Interviewer: The target is a C39 family peptidase from Bacillota.

Target sequence: MKKIITLTSAVLLGLSFTSCAKNNYNEVSSTSVADNIISYPEGYDTTSQGASSYANSGDHLNSKYFAQLDVYNLKSTDTLTILPKFKTYQQTKEYTCGPATALMVLEHFGEKNYDELQISEMMKCHKDLNNNNTEDPGVANERGEYGTSTDRMVSFFEQIGWNVTSSLNEGTLEGGYTFDDPTLFRDWVITNLKDNTPIMVEWIDWAGHWSNIIGYDTMGTDSFGDDVIILADPYDTSDHMQDGYHIVPAERFFYMWLDKKILPEDQDVQQWLIATPAN

Starting minibinder sequence: SREISELKDEVIDLLFDADPDYLKGLYLAMRALIKLQFIEQKGATPERVDRLEDLLEELEDHAEEKGLEEELEDIVDRIRSMIRRARRAVE

Predicted starting complex, target first:
């Protein structure tokens, strides 16, 4: 193949952006899908809805405005604490952020017996609840579909025999908050990450959304306002790569760590859980 | 109550446009509203109201330190009124 290259000979080295792929998914497939992405089960519909439906389009790799940080290959430093090689998953339904978040935790610890939609059913995430006499796990979307609540996340991990701690039962302050001090929050996150443990959190993104905290960077300063949280996000439409990593200022996360009336009222502030396999 | 729920909704709507100093003020206000809601559900005690008053003081101190007295005035005044009623209920 011959192209007219106003080639500065150094610029095109190692990148053949025009050969097979104007599409983001060709480069992502050669690198991210093989290494950092949890595979979909055979026969899944990955194109009709959910975050997975965005991975098949666009040329996000050509955007100069999105960061292209390779989070999967980051290692901890003096300022960064991160779970190395944490694999991500993009949810296939609009209501499955909790199941997808749990699936990433299962993968991190080597459990492979469950898939997104199995977990979703065990958490009662879709419209199957009969409202006659059953509490819904939050508020339905416009399709009548329910996500999951903290207690349903906990129940799933308990059903599979894992050790679980959560915002529902651990040392919460009056009103449901776990932390009033961002320094205690920072230390708690870093401690869990150093113990090879992701933290499942629900916060205001998308009015109420589950993700995994997998990294924390102090940026080498004493200021909480400089700190950075790295999420493994099951609905990653926020950056160019759609590789499942979402980087946010820790200060914004902490001050917006609440729900906009999607979860039950007693589960709507600073919701988290930690699950680890028994033994 | 409806009064607490309405102010919570107002505070949440403001979060998305707030700069960091204002955002912290809104966070402190939300904490106070959640504690007020807890007290309505579980009952007021002197200790619970003491913690609410400490939180209001923290919010007021933050507003003064950052020059946000006007921006937070309505929220602070409404929270203070609710806390004063809770204080009277335990006295």
């Amino acid at each position: 193949m011959k192209k007219i290259i106003t080639l500065t000979s150094a610029v095109l080295l190692g990148l053949s952006f025009t050969s097979c792929a104007k599409n983001n998914y060709n480069e992502v497939s050669s690198t991210s899908v093989a290494d950092n992405i949890i595979s979909y089960p055979e026969g899944y519909d990955t194109t009709s809805q959910g975050a997975s439906s965005y991975a098949n389009s666009g040329d996000h790799l050509n955007s100069k405005y999105f960061a292209q940080l390779d989070v999967y290959n980051l290692k901890s430093t003096d300022t960064l604490t991160i779970l190395p090689k944490f694999k991500t998953y993009q949810q296939t339904k609009e209501y499955t952020c909790g199941p997808a978040t749990a699936l990433m935790v299962l993968e991190h610890f080597g459990e492979k017996n469950y898939d997104e939609l199995q977990i979703s059913e065990m958490m009662k995430c879709h419209k199957d609840l009969n409202n006659n006499n059953t509490e819904d796990p939050g508020v339905a979307n416009e399709r009548g579909e329910y996500g999951t609540s903290t207690d349903r996340m906990v129940s799933f991990f308990e059903q599979i025999g894992w050790n679980v701690t959560s915002s529902l039962n651990e040392g919460t302050l009056e009103g449901g908050y776990t932390f009033d001090d961002p320094t205690l929050f920072r230390d708690w996150v870093i401690t869990n990450l150093k113990d090879n443990t992701p933290i499942m959190v629900e916060w205001i993104d998308w009015a109420g959304h589950w993700s995994n905290i997998i990294g924390y960077d102090t940026m080498g300063t004493d200021s909480f306002g400089d700190d950075v949280i790295i999420l493994a996000d099951p609905y990653d439409t926020s950056d160019h790569m759609q590789d499942g990593y979402h980087i946010v200022p820790a200060e914004r996360f902490f001050y917006m760590w609440l729900d906009k009336k999607i979860l039950p009222e007693d589960q709507d502030v600073q919701q988290w859980l930690i699950a680890t396999p028994a033994n | 109550s409806r009064e607490i729920s309405e102010l919570k909704d107002e505070v949440i709507d403001l979060l998305f446009d707030a700069d960091p100093d204002y955002l912290k003020g809104l966070y402190l206000a939300m904490r106070a509203l959640i504690k007020l809601q807890f007290i309505e559900q579980k009952g007021a005690t002197p200790e619970r109201v003491d913690r609410l008053e400490d939180l209001l003081e923290e919010l007021e101190d933050h507003a003064e330190e950052k020059g946000l007295e006007e921006e937070l005035e309505d929220i602070v005044d409404r929270i203070r009124s609710m806390i004063r009623r809770a204080r009277r209920a335990v006295e």

All structures and binding outcomes here are computed, and none is measured.

The first mutant has threonine in place of Met30, on binder helix 2, where methionine only grazes the target's Tyr177 and Leu258. Does the binder hold on any differently?

Designer: Not really; predicted binding is about the same, so we keep methionine. Threonine cannot be placed reliably, but there is probably little contact here to lose.

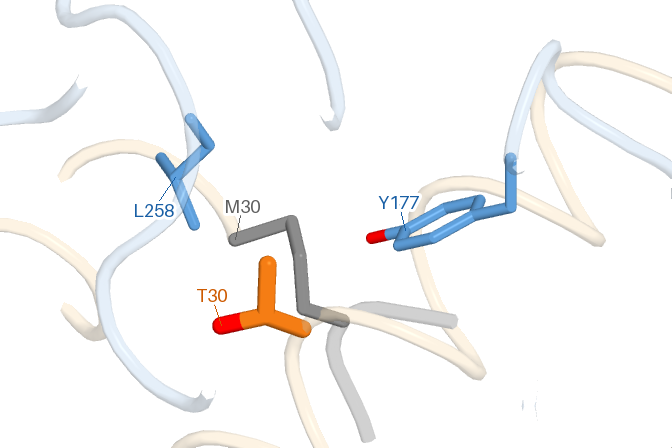
Threonine in place of binder Met30 near target Tyr177 and Leu258, with the old side chain gray, the new one orange and target residues blue. Each close-up shows one of several predicted models, with close polar atoms joined by dashes; the discussion ignores those that don't recur across predictions.

Interviewer: Leu23, on binder helix 2, rests against the target's Arg252, Tyr255 and Met256. What does valine in its place do to binding?

Designer: It weakens predicted binding, so leucine stays. The new contacts are uncertain, but the shorter valine may be unable to fill the same space.

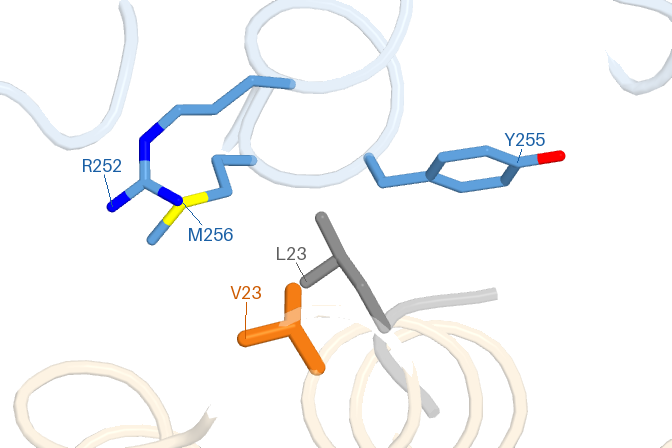
Valine in place of binder Leu23, with target Arg252, Tyr255 and Met256.

Interviewer: On the same helix, Tyr27 lies against the target's Phe254 and Tyr255. With isoleucine in its place, would the complex be more or less stable?

Designer: Less stable, by prediction. There is no dependable structure for this mutant, though isoleucine plausibly matches those aromatic neighbours less well than a broad, flat ring does.

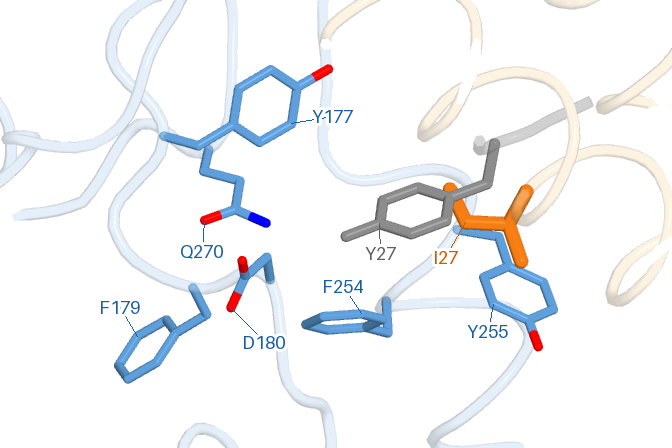
Isoleucine in place of binder Tyr27, with target Tyr177, Phe179, Phe254 and Tyr255.

Interviewer: Leu15, on binder helix 1, touches the target's Leu258. Sum up the effect of isoleucine in its place.

Designer: Reduced binding is predicted, so the start remains the best design so far. The mutant's geometry is unclear, but branching next to the backbone may limit its reach toward Leu258.

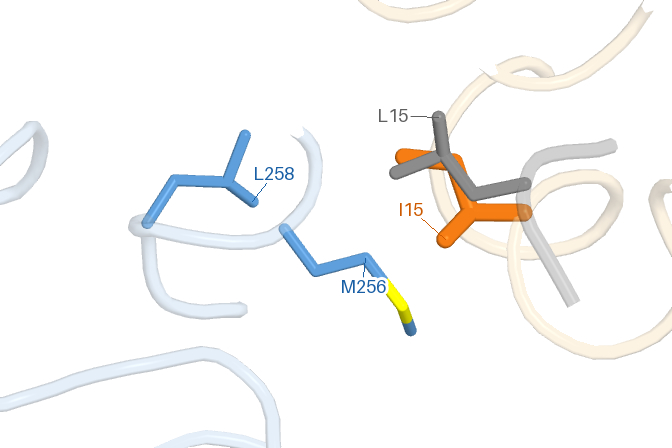
Isoleucine in place of binder Leu15, with target Met256 and Leu258.

Interviewer: Ile34, on binder helix 2, contacts the target's Gly175, Tyr177 and Val269. Does lysine in its place leave less affinity?

Designer: No, predicted affinity is far higher, and this becomes the best design so far. Lysine keeps those contacts, adding a salt bridge to target Asp268 and a hydrogen bond to the backbone of Glu265. Its hydrocarbon stem probably stands in for isoleucine while its charged tip reaches the acidic loop.

Elsewhere, binder Lys8 gains a salt bridge to Glu265, and binder Tyr27 now touches Tyr177 and hydrogen-bonds to the backbone of target Phe179. Binder Ser5 loses its hydrogen bond to target Lys261.

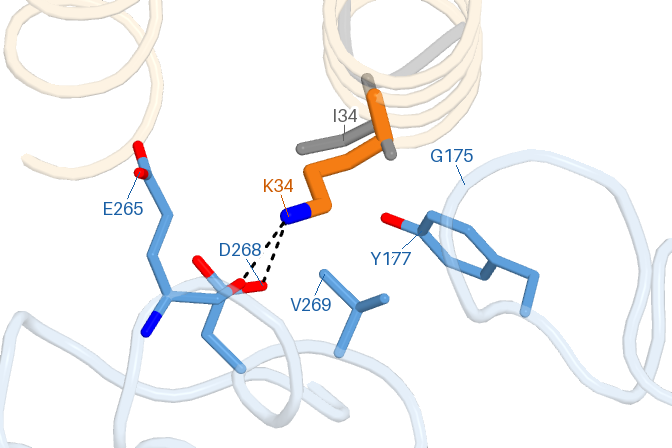
Lysine in place of binder Ile34, with target Gly175, Tyr177, Glu265, Asp268 and Val269.

Interviewer: With Lys34 carried forward, take threonine in place of binder Tyr27, which meets the target's Tyr177, Phe254, Tyr255 and Phe179 backbone. Does it match, exceed or fall short of the best design so far?

Designer: It falls far short in predicted binding. Its contacts cannot be assigned with confidence, but threonine, like isoleucine, is probably too small to span this aromatic patch.

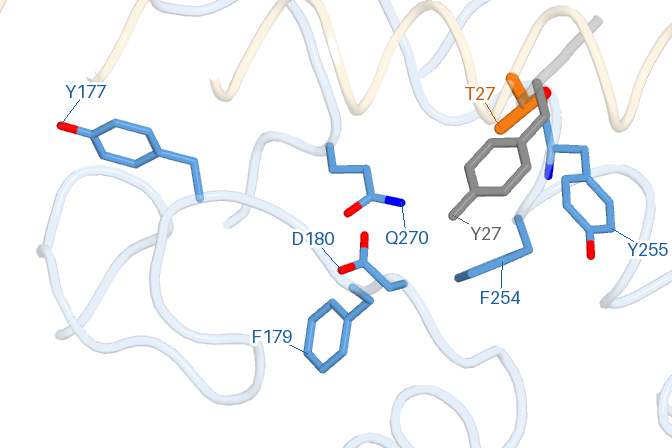
Threonine in place of binder Tyr27, with target Tyr177, Phe179, Phe254 and Tyr255.

Interviewer: If we put methionine in place of binder Leu15, which leans on target Leu258, does the binder hold on any differently?

Designer: Yes, it is predicted to hold on better, so Met15 joins Lys34 in the best design so far. Methionine keeps Leu258 and also reaches target Met256. Binder Phe16 gains a backbone hydrogen bond with target Arg252, while binder Tyr27 loses its bond to Phe179. A longer, unbranched chain seems to suit this hydrophobic spot, which fits the isoleucine result too.

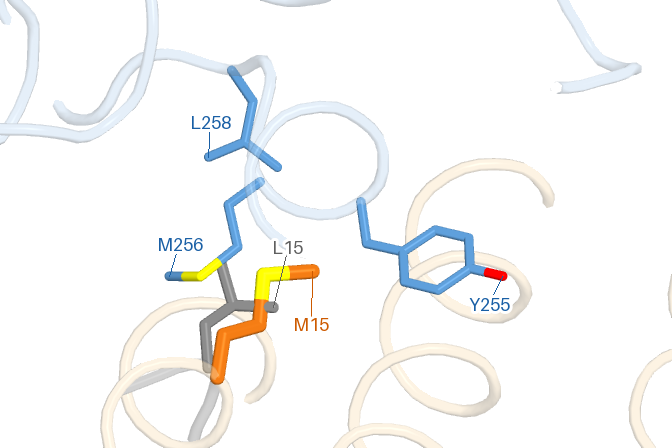
Methionine in place of binder Leu15, with target Tyr255, Met256 and Leu258.

Interviewer: Ile12, on binder helix 1, sits against the target's Leu258 and Lys260. What does asparagine in its place do?

Designer: It greatly weakens predicted binding. Asparagine keeps Lys260 but loses Leu258. Binder Ser5, Lys8 and Asp9 pick up contacts with Lys260, yet binder Asp13 loses its salt bridge there, and binder Phe16 parts from target Met256. A polar amide is probably a poor substitute for hydrocarbon against Leu258.

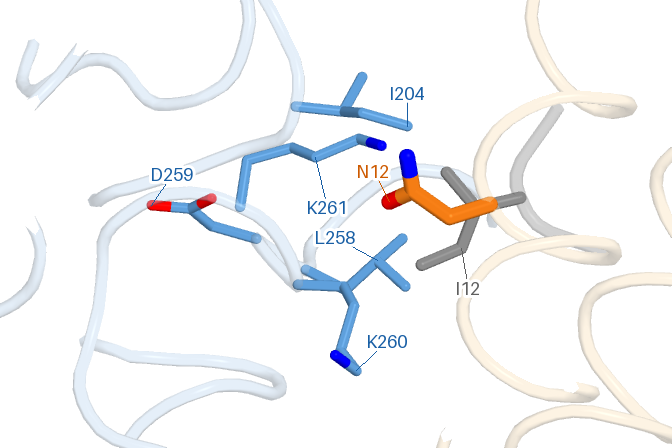
Asparagine in place of binder Ile12, with target Ile204, Leu258 and Lys260.

Interviewer: Binder Met30 still just brushes target Tyr177 and Leu258. With valine in its place, would the complex be more or less stable?

Designer: About equally stable in the prediction, so methionine stays. Valine touches the same pair just as lightly, and binder Ser5 gains a hydrogen bond to target Glu265. Together with threonine, this suggests the position contributes little.

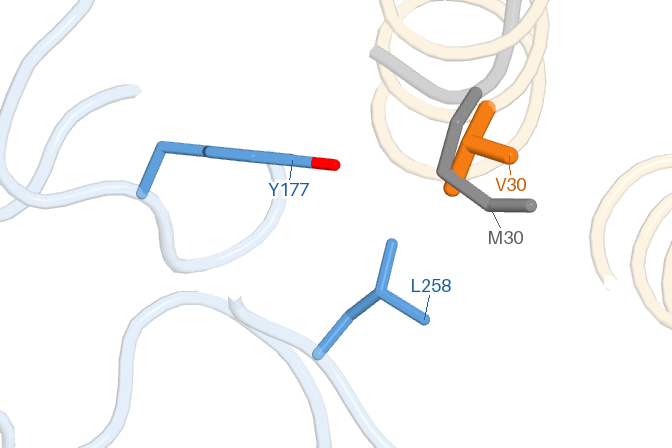
Valine in place of binder Met30, with target Tyr177 and Leu258.

Interviewer: Sum up the effect of leucine in place of binder Ile12, the neighbour of target Leu258 and Lys260.

Designer: Reduced binding, as modelled. Leucine touches both residues, so its own contacts do not explain the drop. The backbone hydrogen bond between binder Phe16 and target Arg252 disappears, perhaps because different branching shifts how the helix sits.

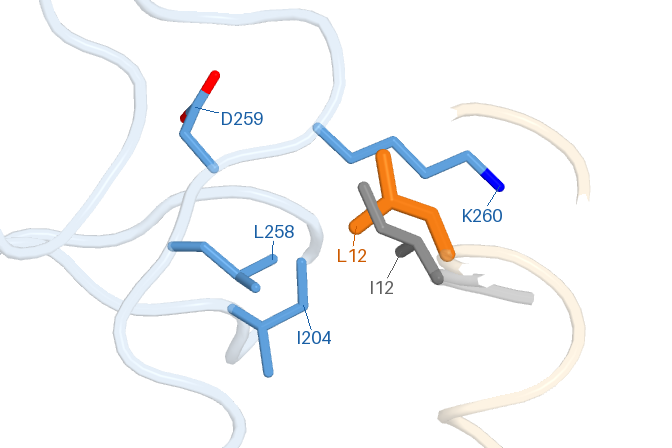
Leucine in place of binder Ile12, with target Ile204, Leu258 and Lys260.

Interviewer: Arg31, on binder helix 2, lies along target Tyr177 and Asp180, forming a salt bridge with the latter. Does tyrosine in its place leave less affinity?

Designer: No, predicted affinity is about the same, and we keep arginine. Tyrosine touches both residues without the salt bridge, and binder Lys35 stops packing against target Glu174. Covering this surface may matter more than supplying a charge.

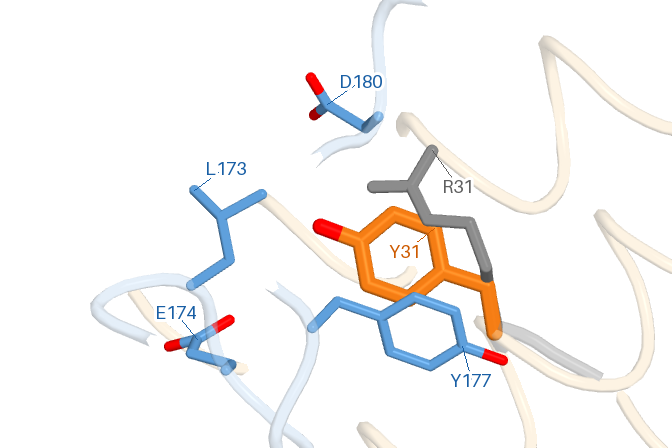
Tyrosine in place of binder Arg31, with target Glu174, Tyr177 and Asp180.

Interviewer: Take methionine in place of binder Leu23, which contacts target Arg252, Tyr255 and Met256. Does it match, exceed or fall short of the best design so far?

Designer: Its computed binding falls far short. Methionine keeps Tyr255 and Met256 but loses Arg252. Binder Phe16 also loses its backbone hydrogen bond with Arg252, although binder Tyr27 regains its bond to target Phe179. Leucine's forked tip probably fits this target helix in a way that neither methionine nor valine copies.

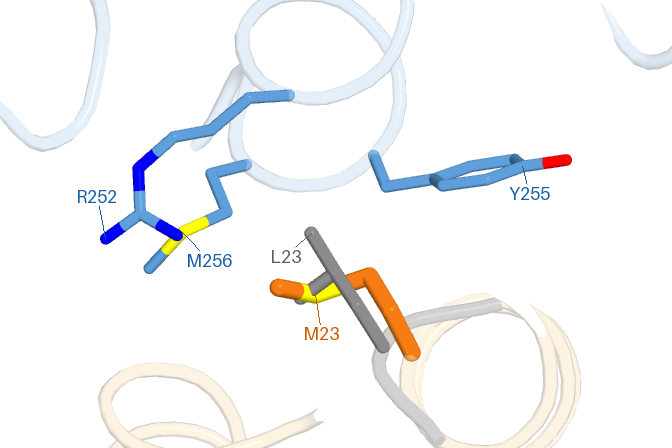
Methionine in place of binder Leu23, with target Arg252, Tyr255 and Met256.

Interviewer: Gln37, on binder helix 2, both presses against and hydrogen-bonds to target Glu265. With lysine in its place, does the binder hold on any differently?

Designer: Yes, its predicted hold is weaker. Lysine makes a salt bridge with Glu265, and binder Tyr27 regains its bond to target Phe179, but glutamine's packing and hydrogen bond are gone. Charged groups are costly to pull away from water, so the bridge may not repay the loss of a snug amide.

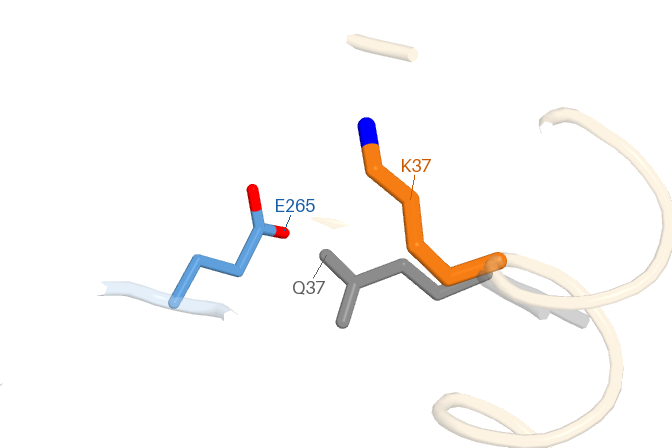
Lysine in place of binder Gln37, with target Glu265.

Interviewer: What does isoleucine in place of binder Leu23 do, at that patch of target Arg252, Tyr255 and Met256?

Designer: It greatly weakens predicted binding. As with methionine, Tyr255 and Met256 stay in contact and binder Tyr27 regains its Phe179 bond, but Arg252 loses both this side chain and the hydrogen bond with binder Phe16. Since isoleucine and leucine are isomers, shape is the likely cause.

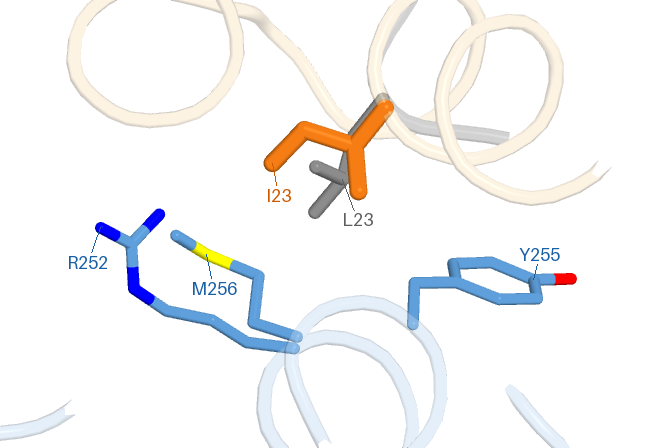
Isoleucine in place of binder Leu23, with target Arg252, Tyr255 and Met256.

Interviewer: Which design ranks best overall?

Designer: The one with lysine in place of Ile34 and methionine in place of Leu15. It is predicted to bind far better than the start, and its interface is modelled with confidence.

Its sequence: SREISELKDEVIDLMFDADPDYLKGLYLAMRALKKLQFIEQKGATPERVDRLEDLLEELEDHAEEKGLEEELEDIVDRIRSMIRRARRAVE

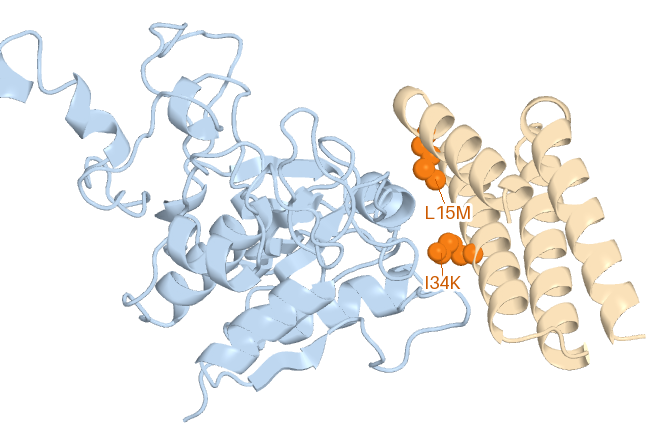
The final complex, with the target pale blue, the binder pale orange, and binder Met15 and Lys34 as orange spheres.

Interviewer: What does this target want from a binder?

Designer: On binder helix 1, the predictions favor hydrophobic side chains around target Leu258: isoleucine at 12, and methionine at 15, which also reaches Met256. On helix 2, they favor leucine at 23 against target Arg252, Tyr255 and Met256, and tyrosine at 27 across the aromatic patch. Facing the target's acidic loop, they favor lysine at 34, which combines packing with a salt bridge to Asp268, and neutral glutamine at 37 against Glu265. Binder positions 30 and 31 tolerate the replacements tried.

They argue against small side chains at 27, asparagine at 12 and isoleucine at 15, and against even conservative swaps at 12 and 23. They also disfavor trading existing packing for a charge, as at 37. Added charge fares best at 34, where the packing is preserved.